Researcher: The target is an HTH luxR-type domain-containing protein from Sphingobacterium: MLLNSDFEDIKMQIQKLHPDFFKRLSDKAIQKLTLLDQKYCTYLYLKMTTKQIAQALHVEPQSVRMFKYRLKQKFGLDKEVDLEDFLTNIK

The starting nanobody, numbered sequentially along its chain, is: QVQLQESGGGLVQAGGSLTLSCAVSGLVPIIKANGWFRQAPGKEREFVAAIRSSGGSTYYTDSVKGRFTISRDNAKNTVFLQMNSLKPEDTAVYYCAAIIFPIGGRPYDEDEYNYWGQGTQVTVSS

The two are predicted to dock like this:
């Protein structure tokens, strides 16, 4: 399980290299992103696997898949759009 | 978000030496370990060596112990694989890879690796 300090360190590293990433993430969403939403987006952006995300958040892999589905709704994405590809290409 | 580029592959005679390099760029500080894997024609990709970012602990598959050395130059953001006493069975495409979230601390498990390079061919002639 990742500690909250580990997530904040990861967020800081992303902001150093891509200062606008989290603003662009929020701008693309059609609903507000919770902290948990931001963690999922970050881990998917970094190409963590479903298994790794489940372990980091202390949940079952099925919960990660369900959450990914719900995130697609928060971004207004069509069913054929891959969430990880969408997040990787946020510019 | 992390980019890996191998170089240094080529043709070498049995008993010879070769140094592979892996240039690392992007979100380098999030990397927890770097590894080398190889895939010979018709075989599954297999673990070769790994080095942890913290503490610098190294890991090797049995068939390369004493012959191969993994190292990292943090100033150059480059991971190296020094290969000595090369044998024809070392012939393979060699891949550099990186872990950002270590599950169970198993650097020999390719499923733990989040980023992969394109590979570099090493051919050892008899």
């Amino acid at each position: 399980m990742l500690l909250n300090s580990d997530f904040e360190d990861i967020k800081m590293q992303i902001q150093k290299l891509h200062p606008d990433f989290f603003k662009r993430l929020s701008d693309k969403a059609i609903q507000k992103l919770t902290l948990l939403d931001q963690k999922y987006c970050t881990y998917l952006y970094l190409k963590m696997t479903t298994k790794q995300i489940a372990q980091a958040l202390h949940v079952e892999p099925q919960s990660v898949r369900m959450f990914k589905y719900r995130l697609k709704q928060k971004f207004g994405l069509d069913k054929e759009v891959d969430l990880e590809d969408f997040l990787t290409n946020i510019k | 978000q992390v980019q890996l580029q191998e170089s240094g592959g080529g043709l070498v005679q049995a008993g010879g030496s070769l140094t592979l390099s892996c240039a690392v760029s992007g979100l380098v500080p999030i990397i927890k370990a770097n590894g080398w894997f190889r895939q010979a024609p018709g075989k599954e990709r297999e673990f070769v060596a790994a080095i942890r970012s913290s503490g610098g602990s190294t890991y090797y598959t049995d068939s390369v112990k004493g012959r191969f050395t993994i190292s990292r130059d943090n100033a150059k953001n480059t991971v190296f694989l020094q290969m000595n006493s090369l044998k024809p069975e070392d012939t393979a495409v060699y891949y550099c890879a990186a872990i950002i979230f270590p599950i169970g601390g198993r650097p020999y498990d390719e499923d733990e690796y989040n980023y992969w390079g394109q590979g570099t061919q090493v051919t050892v002639s008899s």

Modeller: All structures and outcomes here are model predictions, not experimental measurements.

Researcher: The first round is F101S+I103T, in the binder's CDR3. What happens?

Modeller: Predicted binding is about unchanged, so the starting design remains the parent sequence. F101 lies against target L2, M48, Q52, Q55 and A56, while the small serine reaches only Q52. Elsewhere, T103 sits more firmly on target Q55, binder P102 meets target M48, and binder E112 adds a hydrogen bond to target Q52. These gains may offset the lost ring.

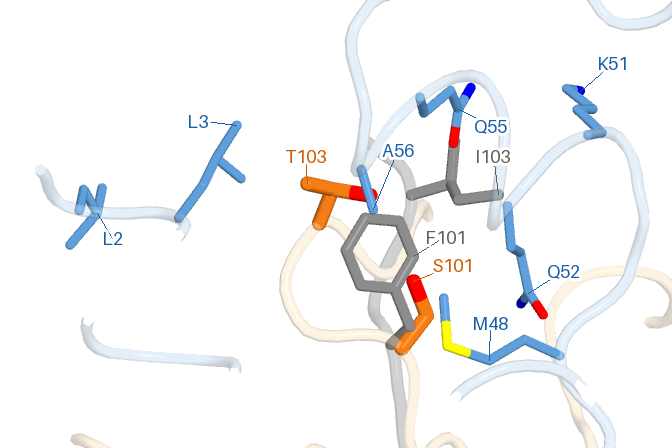
F101S+I103T near target M48, Q52 and Q55, with old side chains gray, new ones orange and target residues blue. Dashes in these pictures mark polar contacts in a single prediction; the description keeps to bonds found in a majority of the models.

Researcher: What about L27Y, in CDR1?

Modeller: The modelled interaction gets much weaker, and leucine stays. It nestles against target Q13, I14 and L17. Tyrosine leaves Q13 and extends to target Y45 and L46, hydrogen-bonding to Y45. Despite the new contacts, the larger ring may fit this helical surface poorly.

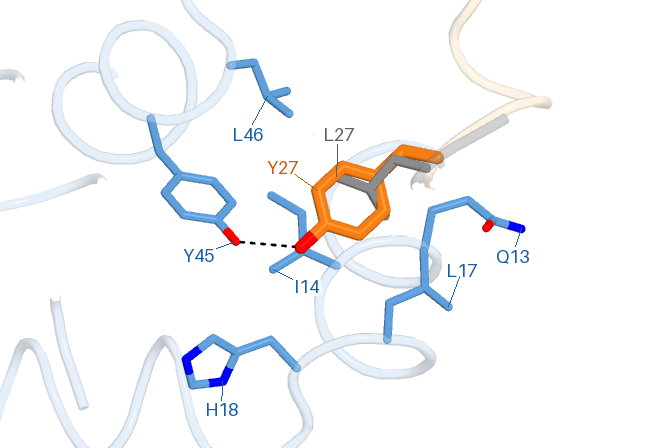
L27Y beside target Q13, I14, L17, Y45 and L46.

Researcher: And N114L, in CDR3?

Modeller: It is expected to hurt badly, so it is dropped. Asparagine hydrogen-bonds to the target's K47 backbone and to Q52. Leucine's side chain can do neither and simply rests on target M48, while binder I100 loses M48 and binder L27 loses target Q13. The site appears to need a polar group.

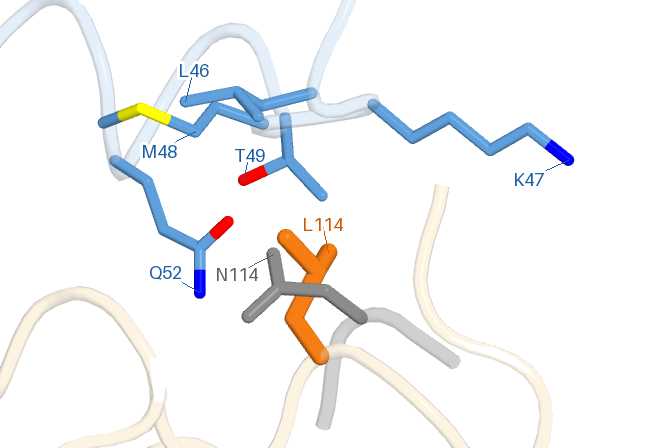
N114L with target K47, M48 and Q52.

Researcher: How does F101I+Y115V fare, both in CDR3?

Modeller: The predicted effect is strongly negative, and the pair is discarded. It removes F101's broad contact along with Y115, which lies against target K47 and hydrogen-bonds to the backbone of target L46. The variant has no reliable placement on the target, and the blame cannot be divided.

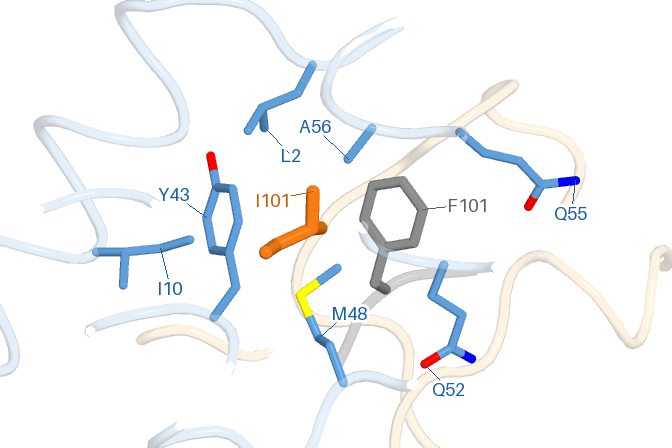
F101I near target M48, Q52, Q55 and A56.

Researcher: What does P102L do in that loop?

Modeller: Predicted binding is stronger, and this becomes the parent sequence. Neither residue touches the target consistently. Binder R106 is no longer close to the like-charged target K51, so removing the rigid proline may let the loop settle with less repulsion.

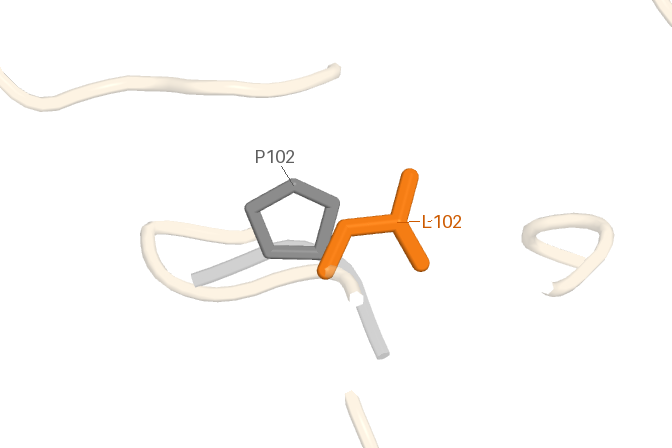
P102L, with no target residue close enough to draw.

Researcher: And I100L, also in CDR3?

Modeller: The modelled interaction weakens, so isoleucine is kept. It spans target L46 and M48, whereas leucine holds only L46. Binder I30 gains target I10 and binder F101 gains target L2, evidently without compensating. Where the side chain branches seems to matter on this hydrophobic patch.

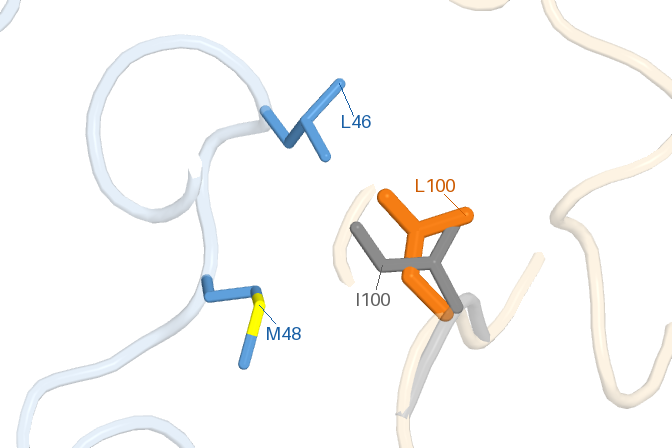
I100L against target L46 and M48.

Researcher: Next is I103L+Y108T, in CDR3.

Modeller: The pair is expected to help, and both mutations join the parent sequence. I103 touches only target Q55. Leucine lies along target K51, Q52 and Q55, and its backbone hydrogen-bonds to Q55. Position 108 makes no lasting contact either way. Covering the carbon-rich stems of those polar residues is a plausible benefit, but this round cannot separate the mutations.

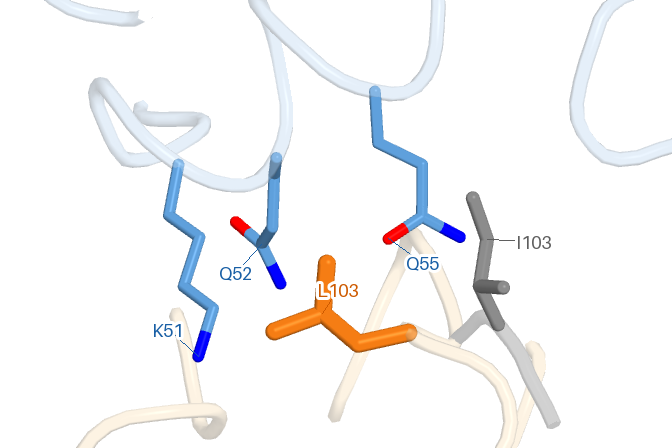
I103L alongside target K51, Q52 and Q55.

Researcher: What comes of P29S+L103V, in CDR1 and CDR3?

Modeller: Predicted binding is weaker, and neither is retained. Serine replaces proline's packing against target Q13 with a hydrogen bond. The shorter valine still touches target K51, Q52 and Q55 but loses the backbone bond to Q55. Either change could be responsible.

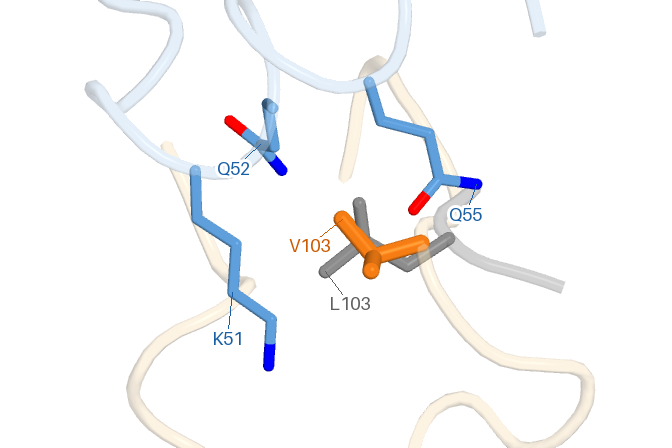
L103V beside target K51, Q52 and Q55.

Researcher: And P29L?

Modeller: The predicted effect is roughly neutral, leaving the parent sequence as it is. Leucine leans on target Q13 just as proline does, so the ring itself seems dispensable.

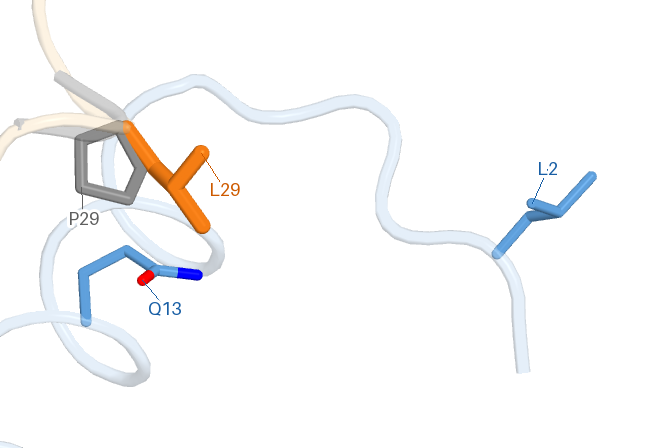
P29L near target L2 and Q13.

Researcher: How about P29I+Y115I?

Modeller: The modelled interaction becomes far weaker, so both are set aside. With no trustworthy bound arrangement, new contacts cannot be read. Position 29 tolerates leucine, which casts suspicion on losing Y115's hold on target L46 and K47, but Y115 is not changed alone here.

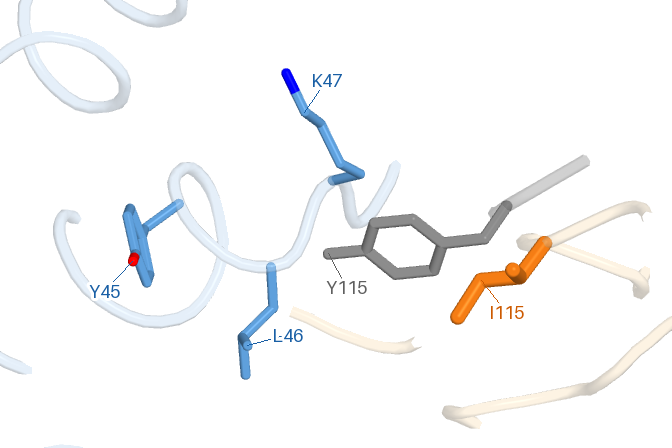
Y115I with target Y45, L46 and K47.

Researcher: What about P29L+E110P?

Modeller: Predicted binding stays much the same, and the parent sequence stands. L29 again keeps the contact with target Q13. CDR3 position 110 has no persistent contact as glutamate or proline, which may explain its tolerance.

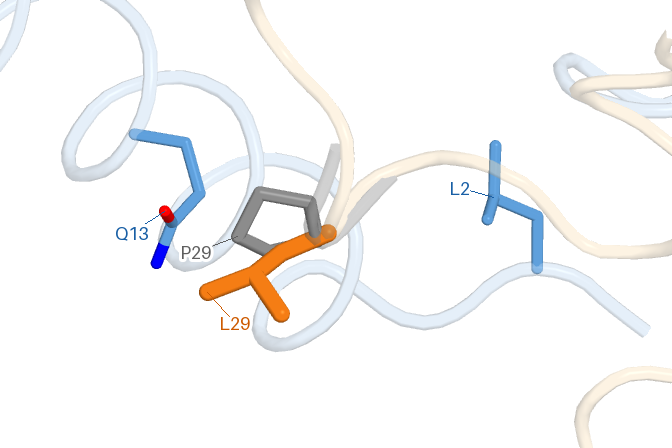
P29L, from the paired mutation, near target L2 and Q13.

Researcher: And I31V, in CDR1?

Modeller: The predicted effect is positive, and V31 is carried forward. Neither side chain steadily contacts the target, but neighbouring binder K32 now lies against target N4 and S5 and hydrogen-bonds to S5. The smaller residue may let CDR1 shift toward that target loop.

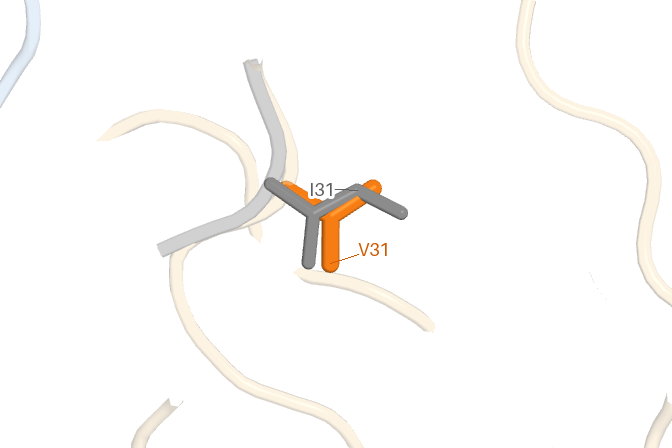
I31V, with no target residue near enough to show.

Researcher: What does L27I+F101Q give?

Modeller: Much weaker predicted binding, so the pair is left behind. I27 keeps leucine's target partners. F101 by now covers target N4, M48, Q52, Q55 and A56, with a backbone hydrogen bond to Q52, and glutamine retains only the M48 and Q52 contacts. Binder L102 gains a backbone bond to target Q55, but binder I30 loses target Q13, and binder K32 loses target N4 and its S5 bond. The contacts point toward position 101 without clearing L27I.

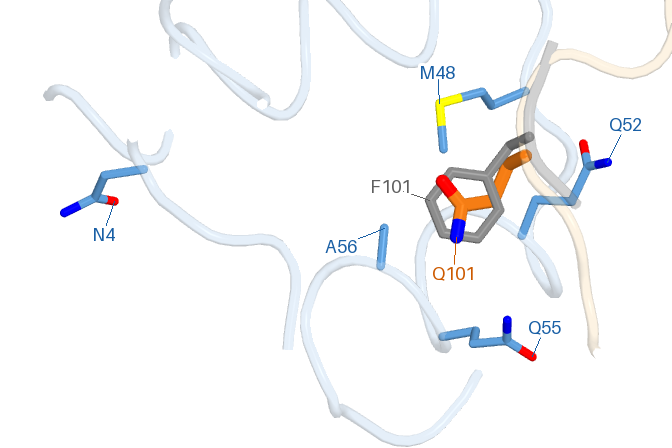
F101Q among target N4, M48, Q52, Q55 and A56.

Researcher: And F101D?

Modeller: It is expected to hurt severely, and phenylalanine stays. No dependable complex emerges. A short, charged side chain probably cannot replace a ring over target M48 and A56, where it would be costly to bury.

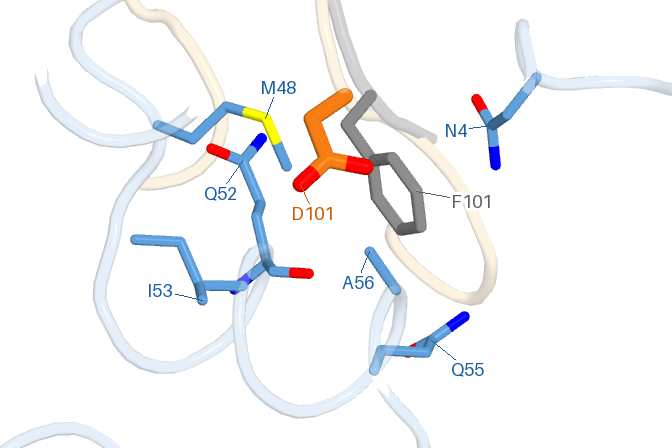
F101D laid onto the earlier design's pose, near target M48, Q52 and A56.

Researcher: What about F101N?

Modeller: The modelled interaction gets far weaker, so it is not adopted. Asparagine keeps target M48 and Q52 and hydrogen-bonds to Q55, but no longer covers N4 or A56. Binder L102, I30 and K32 change contacts as they do with L27I+F101Q. Extra hydrogen bonds seem not to replace the ring in this parent sequence. Serine is tolerated earlier, alongside I103T, so the ring's value may depend on its neighbours.

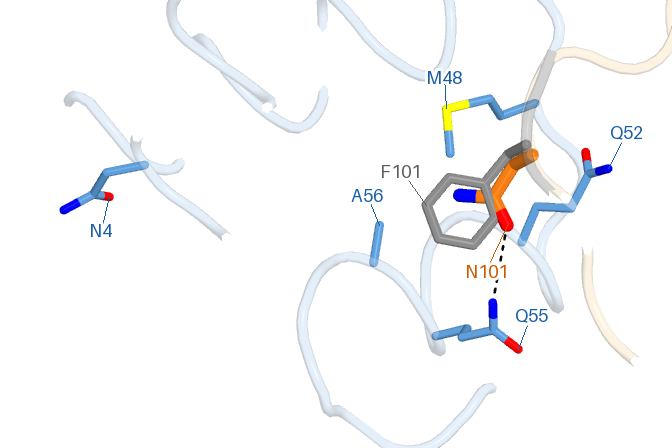
F101N with target N4, M48, Q52, Q55 and A56.

Researcher: How does I30V+I100Y do, in CDR1 and CDR3?

Modeller: The predicted effect is heavily negative, and both isoleucines remain. I30 touches target Q13 and L46, and I100 touches target L46 and M48. Shrinking one while enlarging the other may spoil their shared fit around L46, but the variant's placement is too uncertain to tell.

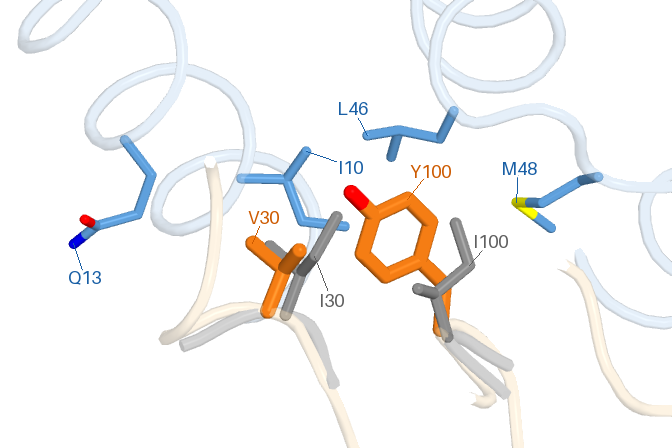
I30V+I100Y near target I10, Q13, L46 and M48.

Researcher: And L103I?

Modeller: Predicted binding is weaker, so leucine is kept. Isoleucine preserves the contacts with target K51, Q52 and Q55, including the backbone bond, yet binder K32 loses target N4 and S5. Branching next to the backbone may subtly shift the binder. Because T108 stays, this shows a predicted preference for leucine itself.

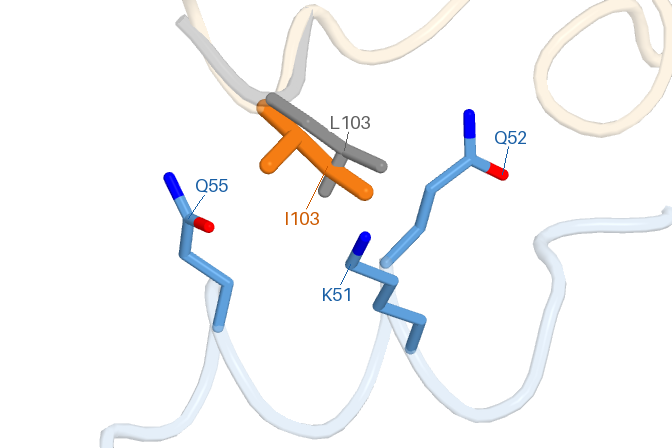
L103I against target K51, Q52 and Q55.

Researcher: Which design comes out best overall?

Modeller: The one carrying I31V+P102L+I103L+Y108T, with a confidently modelled interface and much stronger predicted binding than the start: QVQLQESGGGLVQAGGSLTLSCAVSGLVPIVKANGWFRQAPGKEREFVAAIRSSGGSTYYTDSVKGRFTISRDNAKNTVFLQMNSLKPEDTAVYYCAAIIFLLGGRPTDEDEYNYWGQGTQVTVSS

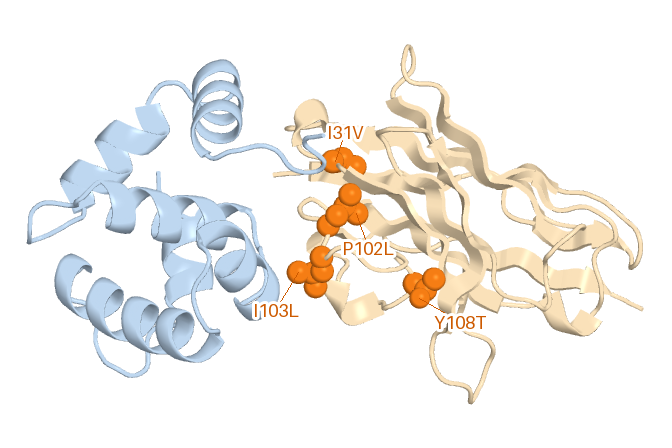
The final complex, with the target pale blue, the binder pale orange and side chains that differ from the start as orange spheres.

Researcher: So what does this target want from a binder?

Modeller: The predictions favor well-fitted hydrophobic side chains supported by hydrogen bonds. On the binder, that means L27 against target Q13, I14 and L17, I30 and I100 around target L46, F101 across target M48 and the Q52 to A56 stretch, and L103 along target K51, Q52 and Q55.

They favor a polar N114 bonding to the target's K47 backbone and Q52. Binder Q1 and Y115 also bond to the target backbone, at Y45 and L46, though neither is changed alone. V31 and L102 appear to help by shaping their loops, with V31 bringing binder K32 to target N4 and S5. Position 29 accepts leucine, and 110 accepts proline alongside it.

The predictions argue against tyrosine at 27, leucine at 100 or 114, isoleucine at 103, and aspartate or asparagine at 101 in the improved design. Even a swap between leucine and isoleucine can weaken predicted binding, so shape seems to count as much as hydrophobicity.